Designing a minibinder against human Hikeshi

Target, human protein Hikeshi (HIKESHI): MFGCLVAGRLVQTAAQQVAEDKFVFDLPDYESINHVVVFMLGTIPFPEGMGGSVYFSYPDSNGMPVWQLLGFVTNGKPSAIFKISGLKSGEGSQHPFGAMNIVRTPSVAQIGISVELLDSMAQQTPVGNAAVSSVDSFTQFTQKMLDNFYNFASSFAVSQAQMTPSPSEMFIPANVVLKWYENFQRRLAQNPLFW

Starting binder: SPIQEEFEKLMERAERYFEWAEKYYELGDYEYALLFFEFAARLFRKAAELAKKNNDPESYKEAIEYAEEAQKYAEEIQKELEK

Predicted starting complex, target first:
């Protein structure tokens, strides 16, 4: 039902189901992880009126789990990117996984997904700054790439007064840069991480 | 009063979700905008029920109007996403 992706790692598609409505992914070497993507697999939606609360858990200095609410996935928001690097020393939150007998390795963090009523989910408060808008990441990366490309291309620009009247000389029409920019934006909208 | 305090907390949380939804809408993140408009509508309706129990028709009317506004935005975004 769910997938979990960390950059540079194999995608996980086989969650450990720890209850009828609760799913867990293990994240080994969690201290090296900055972002996590959680998404719905396949074509089976949440039942009407339901969605998924997404939690992050890591062992504290005593090896006890600390669970934090990252945010949500729903039929209308089937994938989400969460920043977890700032949460690894954070305060725990109320969560539905605390009574479960989940086997845990001390160096391994977990992503937990609890299928819940939307009314219950709306009353929860995610930890601040965990949710990452893909539009913000796309905008930031796009601006950096545009600056890089523009500076590169500008280094080859010649003025009209410097051009020789030769039919064998090649020029780049200015609209080629715009076409590149528009194609690059479209590719990022399809896969924000292709770069 | 306890009921009034709960009402105010729900209204504040719903207004925060509404503001987040507007921010995501302006950014073009329509999936997050939809999610948070729907959460705002649910919380505003819950606040309206408390106002009704507290015999406060002005607070009831306010909460319901906000709930309907949030729901309208959510429905409009949902239709655009289904195209």
């Amino acid at each position: 039902m769910f997938g979990c992706l960390v950059a540079g790692r194999l995608v996980q598609t086989a969650a450990q189901q720890v209850a009828e409505d609760k799913f867990v992914f293990d994240l080994p070497d969690y201290e090296s992880i900055n972002h996590v993507v959680v998404f719905m697999l396949g074509t089976i939606p949440f039942p009407e009126g339901m969605g998924g609360s997404v939690y992050f858990s890591y062992p504290d200095s005593n090896g006890m789990p600390v669970w934090q609410l990252l945010g949500f996935v729903t039929n209308g928001k089937p994938s989400a990117i969460f920043k977890i690097s700032g949460l690894k020393s954070g305060e725990g939150s109320q969560h539905p996984f605390g009574a479960m007998n989940i086997v845990r390795t001390p160096s391994v963090a977990q992503i937990g997904i609890s299928v819940e009523l939307l009314d219950s989910m709306a009353q929860q408060t995610p930890v601040g700054n965990a949710a990452v808008s893909s539009v913000d990441s796309f905008t930031q990366f796009t601006q950096k790439m545009l600056d890089n490309f523009y500076n590169f291309a500008s280094s080859f620009a010649v003025s009209q007064a410097q051009m020789t009247p030769s039919p064998s000389e090649m020029f780049i029409p200015a609209n080629v840069v715009l076409k590149w920019y528009e194609n690059f934006q479209r590719r990022l909208a399809q896969n924000p991480l292709f770069w | 009063s306890p009921i009034q305090e709960e009402f105010e907390k729900l209204m504040e949380r719903a207004e925060r979700y509404f503001e987040w939804a507007e921010k995501y809408y302006e950014l073009g993140d329509y999936e997050y905008a939809l999610l948070f408009f729907e959460f705002a509508a649910r919380l505003f309706r819950k606040a309206a029920e408390l106002a009704k129990k507290n015999n406060d028709p002005e607070s009831y009317k306010e909460a319901i109007e906000y709930a309907e506004e949030a729901q309208k935005y959510a429905e409009e975004i949902q239709k655009e996403l289904e195209k």

All structures and binding effects here are model predictions, so experiments might show something different.

Do the binder swaps K9R, R16Y and Y30K improve complementarity with the target?

Prediction: Yes, binding is expected to improve. On the binder's first helix, Arg16 has no lasting contact, whereas Tyr16 rests against Thr125 in a target loop. Positions 9 and 30 stay out of contact. Elsewhere, binder Asp29 trades a hydrogen bond to target Ser133 for a salt bridge to target Lys77. The new ring may help by covering the loop, but no swap can take sole credit. All three enter the parent sequence, the best design so far and the base for the next mutant.

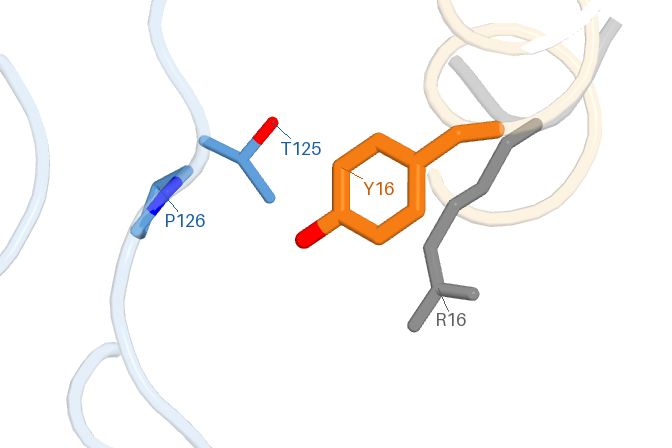
R16Y beside target Thr125 and Pro126, with the old side chain gray, the new one orange and target residues blue. Each close-up shows one of several predicted models, with close polar atoms joined by dashes; some don't hold up in repeat predictions, and the text doesn't count them.

What is the expected binding outcome of R9K, Y16W and Y17H?

Prediction: Probably diminished binding. Binder Trp16 reaches target Pro126 as well as Thr125, and position 9 remains uninvolved. Binder His17 keeps the tyrosine's hydrogen bond to the backbone of target Gln124, but loses its packing against Phe72 and Ala122. That loss might contribute, though these swaps are not separated. The parent sequence stays.

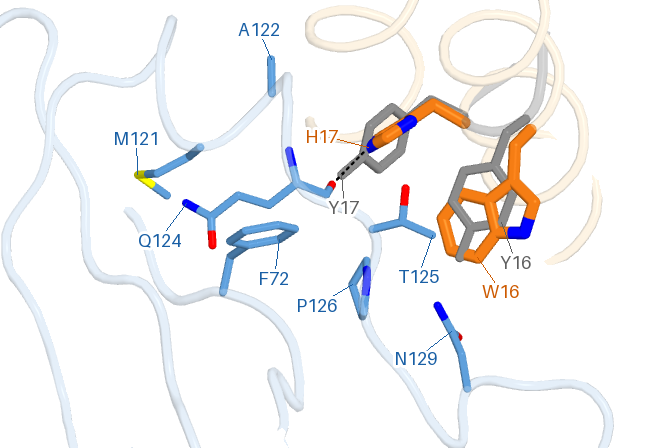
Y17H and Y16W among target residues including Phe72, Ala122, Gln124 and Pro126.

Should the pair L27N and F36L be avoided?

Prediction: Yes, modelled binding drops sharply. In the parent sequence, Leu27 meets target Ser133, and Phe36 on the second helix meets target Phe72. The mutant cannot be placed reliably on the target, so its contacts are unknown. Losing an aromatic pairing and a nonpolar contact together is a plausible cause. Neither swap is kept.

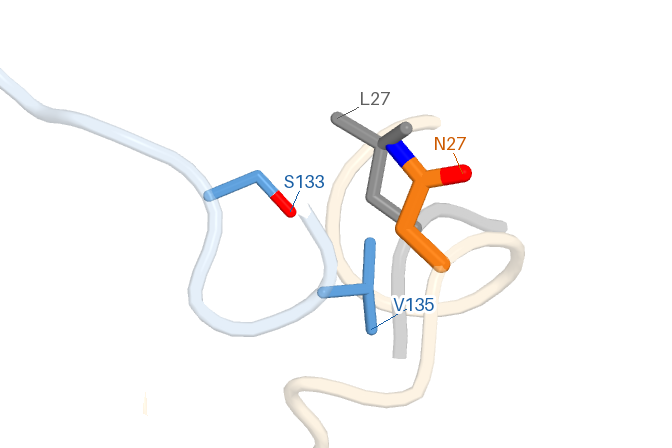
L27N near target Ser133 and Val135.

Does L27W render the binder less effective?

Prediction: No, it is computed to be about equally effective. Binder Trp27 lies against target Ser133, just as leucine does. Binder Trp20 and Tyr24 pick up contacts, and Asp29 shifts its hydrogen bond from target Ser134 to Ser133. The extra bulk brings no clear benefit, so Leu27 stays.

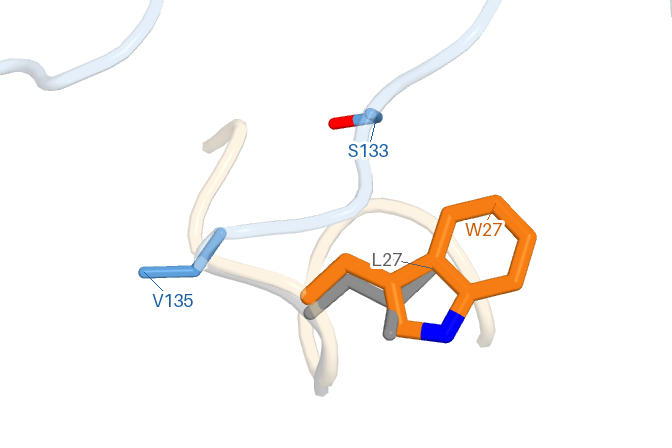
L27W near target Ser133 and Val135.

Assume R9K and L27Y are introduced. Is binding predicted to drop?

Prediction: No, it's predicted to rise. Binder position 27 moves its contact from the target's small, polar Ser133 to the nonpolar Val135, which may be a better partner for a tyrosine ring. Position 9 has no stable contact either way, making Tyr27 the likelier contributor, though it is not tested alone. Both swaps join the parent sequence.

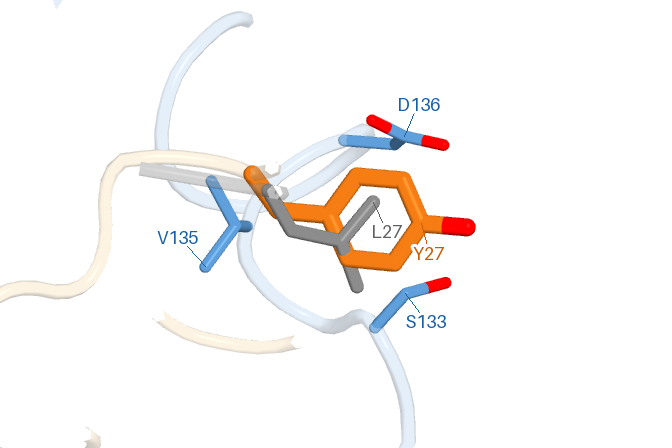
L27Y with target Ser133, Val135 and Asp136.

Do L10W and Y27L improve the fit at the interface?

Prediction: No, expected binding is essentially unchanged. Trp10, on the binder's first helix, reaches target Gln123, which Leu10 does not. Binder Leu27 gives up target Val135 for Ser133 and Asp136. A gain at one site may offset a loss at the other. Neither swap carries forward.

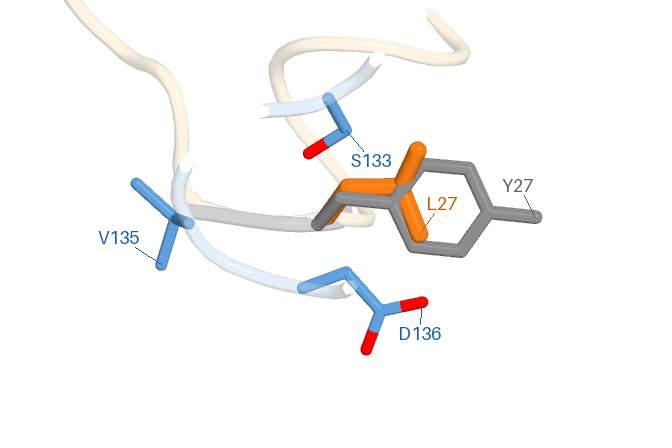
Y27L with target Ser133, Val135 and Asp136.

What outcome is expected from Y16W, Y27W and F36Y?

Prediction: Probably unchanged binding. Binder Trp16 covers the same target residues as tyrosine, Thr125 and Pro126, while binder Tyr36 retains the contact with target Phe72. Binder Trp27 leaves target Val135 for Val132 and Ser133. All three positions remain aromatic and engaged, though opposing effects could be hidden. The parent sequence stands.

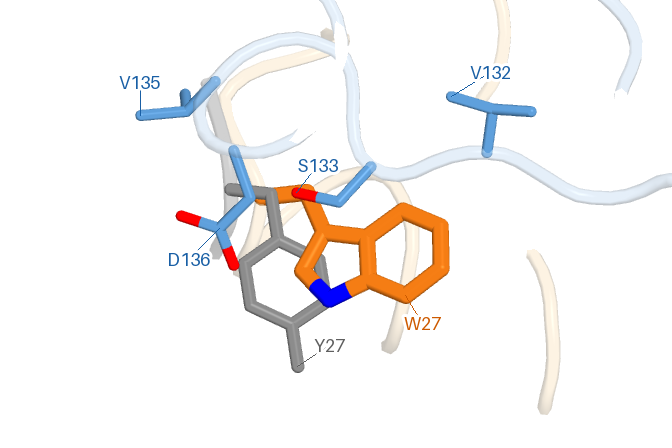
Y27W with target Val132, Ser133, Val135 and Asp136.

Should the combination of Y27L, F36Y and L43I be avoided?

Prediction: Yes, computed binding falls steeply. Binder Leu27 loses target Val135 and only grazes Asp136. On the binder's second helix, Tyr36 and Ile43 keep their respective target partners, Phe72 and Ala122. The weakened contact at position 27 may matter, but the contacts do not explain so large a fall. The mutant is set aside.

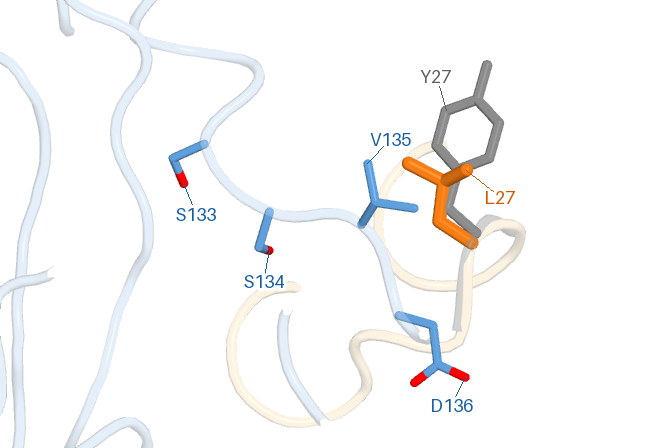
Y27L alongside target Ser133, Ser134, Val135 and Asp136.

Do Y16R and Y27L make the binder less effective?

Prediction: Yes, it is modelled as less effective. Binder Arg16 holds on to target Thr125 but not Pro126, and binder Leu27 merely brushes target Ser133 instead of resting on Val135. Binder Arg13 and Tyr17 also lose touch with target Thr125. The two tyrosines seem to cover these patches better than their replacements, and both stay.

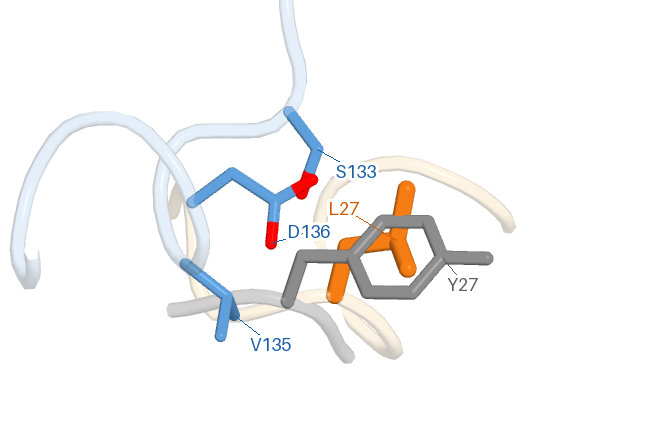
Y27L near target Ser133, Val135 and Asp136.

Suppose Y16W and L43V are introduced. Is binding predicted to drop?

Prediction: No, it's predicted to rise slightly. The larger ring of binder Trp16 spans target Thr125 and Pro126 and extends to Ala131. Binder Val43, though smaller than leucine, still meets target Ala122, and nearby binder Lys46 gains a hydrogen bond to target Gln123. Either swap could supply the small gain, and both enter the parent sequence.

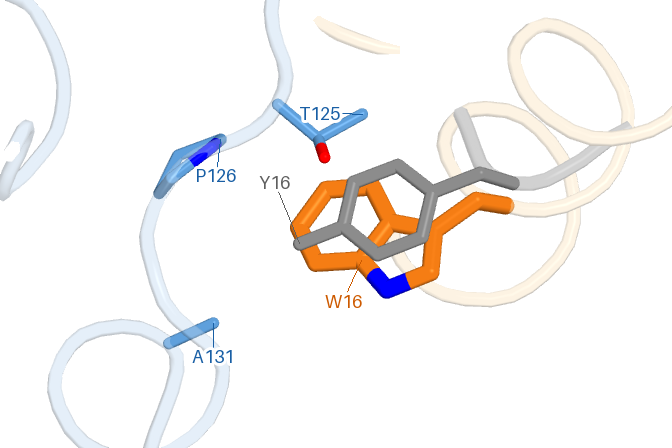
Y16W with target Thr125, Pro126 and Ala131.

Does Y17H alone improve complementarity?

Prediction: No, modelled binding stays about level. Binder His17 loses the tyrosine's contacts with target Phe72 and Pro126, but hydrogen-bonds to the target backbone at Ala122 as well as Gln124. Polar bonding and new contacts elsewhere may compensate for the smaller ring. Histidine is thus tolerated here, which cautions against blaming it alone for the earlier decline. Tyr17 stays.

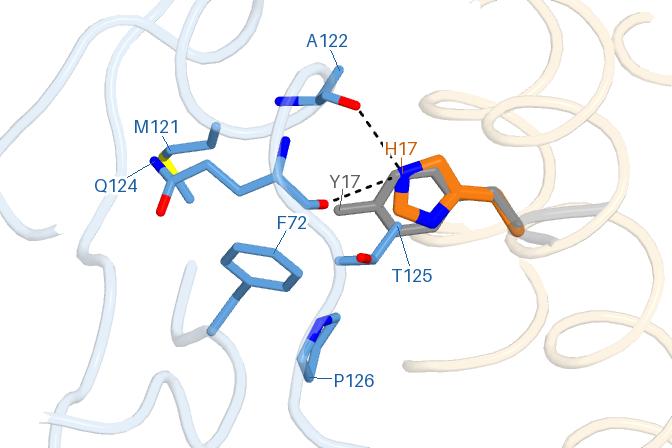
Y17H among target residues including Phe72, Ala122, Gln124 and Thr125.

What is the expected binding outcome of K23R and F36Y?

Prediction: Probably diminished binding. Binder position 23 makes no lasting contact as lysine or arginine, and position 36 meets target Phe72 with either ring. An added hydroxyl may be awkward in this nonpolar spot. However, the contacts show no clear cause, and F36Y also appears in an earlier neutral mutant. Neither swap is retained.

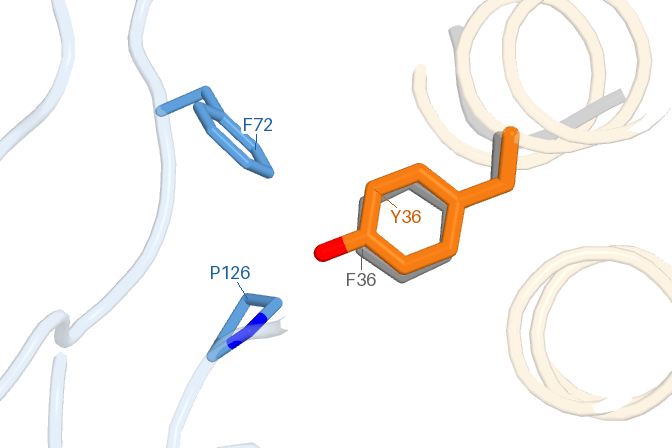
F36Y with target Phe72 and Pro126.

Should W16Y with E26D be avoided?

Prediction: Yes, expected binding drops. Binder Tyr16 keeps target Thr125 and Pro126, even adding a hydrogen bond to the proline's backbone, but binder positions 16 and 20 both lose target Ala131. That reduced coverage may outweigh the new bond. Binder position 26 has no stable contact, although aspartate generally suits a helix less well than glutamate. The parent sequence is unchanged.

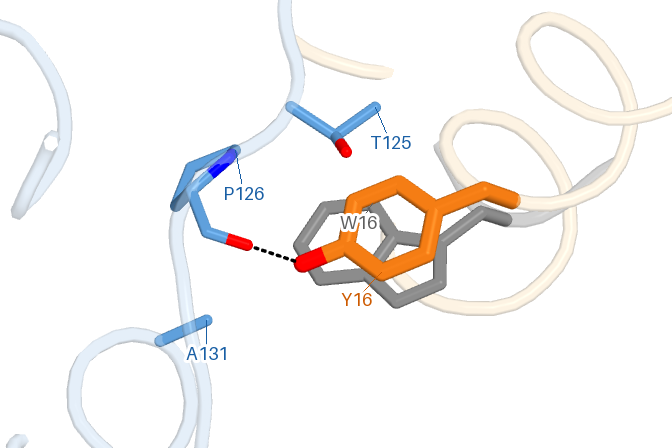
W16Y with target Thr125, Pro126 and Ala131.

Do R13W, G28H and V43Y render the binder less effective?

Prediction: Yes, it is predicted to be far less effective. In the parent sequence, Arg13 hydrogen-bonds to the backbone of target Gln123, Val43 sits against target Ala122, and Gly28 lies in a binder loop without a target partner. No dependable bound arrangement emerges for the mutant. A lost hydrogen bond, crowding at position 43 and strain in the loop are all possible causes. None of the swaps is kept.

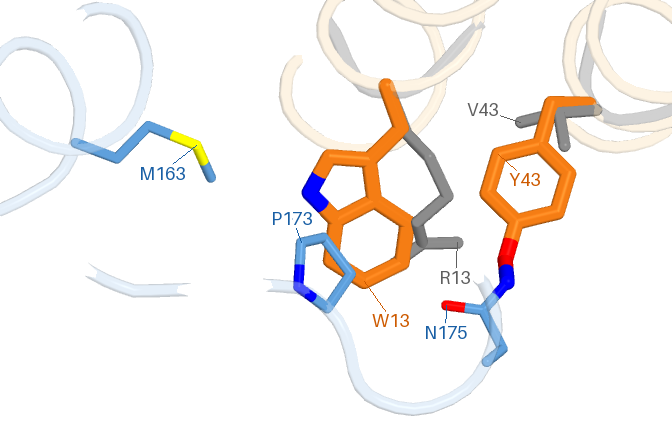
R13W and V43Y, with the old binder laid onto the new pose, near target Met163, Pro173 and Asn175.

The best design overall carries R16W, L27Y, Y30K and L43V relative to the start. It is predicted to bind far better than the starting binder, with moderate confidence in its modelled interface.

Final binder: SPIQEEFEKLMERAEWYFEWAEKYYEYGDKEYALLFFEFAARVFRKAAELAKKNNDPESYKEAIEYAEEAQKYAEEIQKELEK

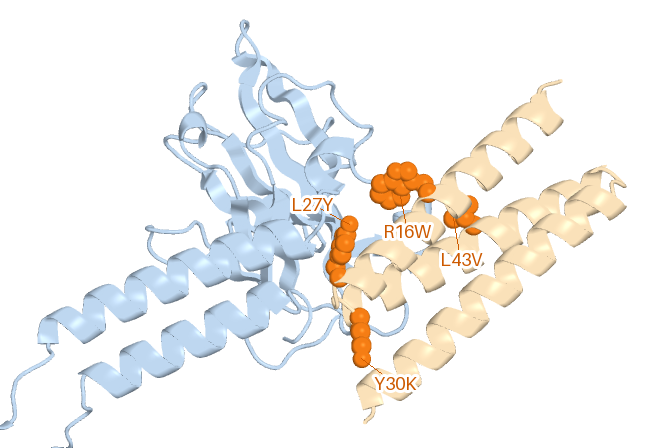
The final complex, with the target pale blue, the binder pale orange and side chains that differ from the start as orange spheres.

For this target, the predictions favor a broad aromatic face edged with polar contacts. On the binder's first helix, they favor a large ring at position 16, with tryptophan covering target Thr125, Pro126 and Ala131, and tyrosine at position 27 reaching target Val135. Binder Trp20 and Tyr24 lie between them, and position 17 accepts tyrosine or histidine, both of which hydrogen-bond to the target backbone. On the second helix, binder Leu35, Phe36 and Phe39 gather around target Phe72, while a modest nonpolar residue at position 43 meets target Ala122. Binder Arg13 and Tyr32 bond to the target backbone, and binder Asp29 and Arg42 pair with target Lys77 and Asp119, respectively.

The predictions mostly disfavor mutants that remove the rings at binder positions 16 and 27 or replace Phe36, and strongly disfavor putting bulky rings at positions 13, 28 and 43 together. Since most swaps arrive in groups, these preferences are firmer for the combinations than for any single residue.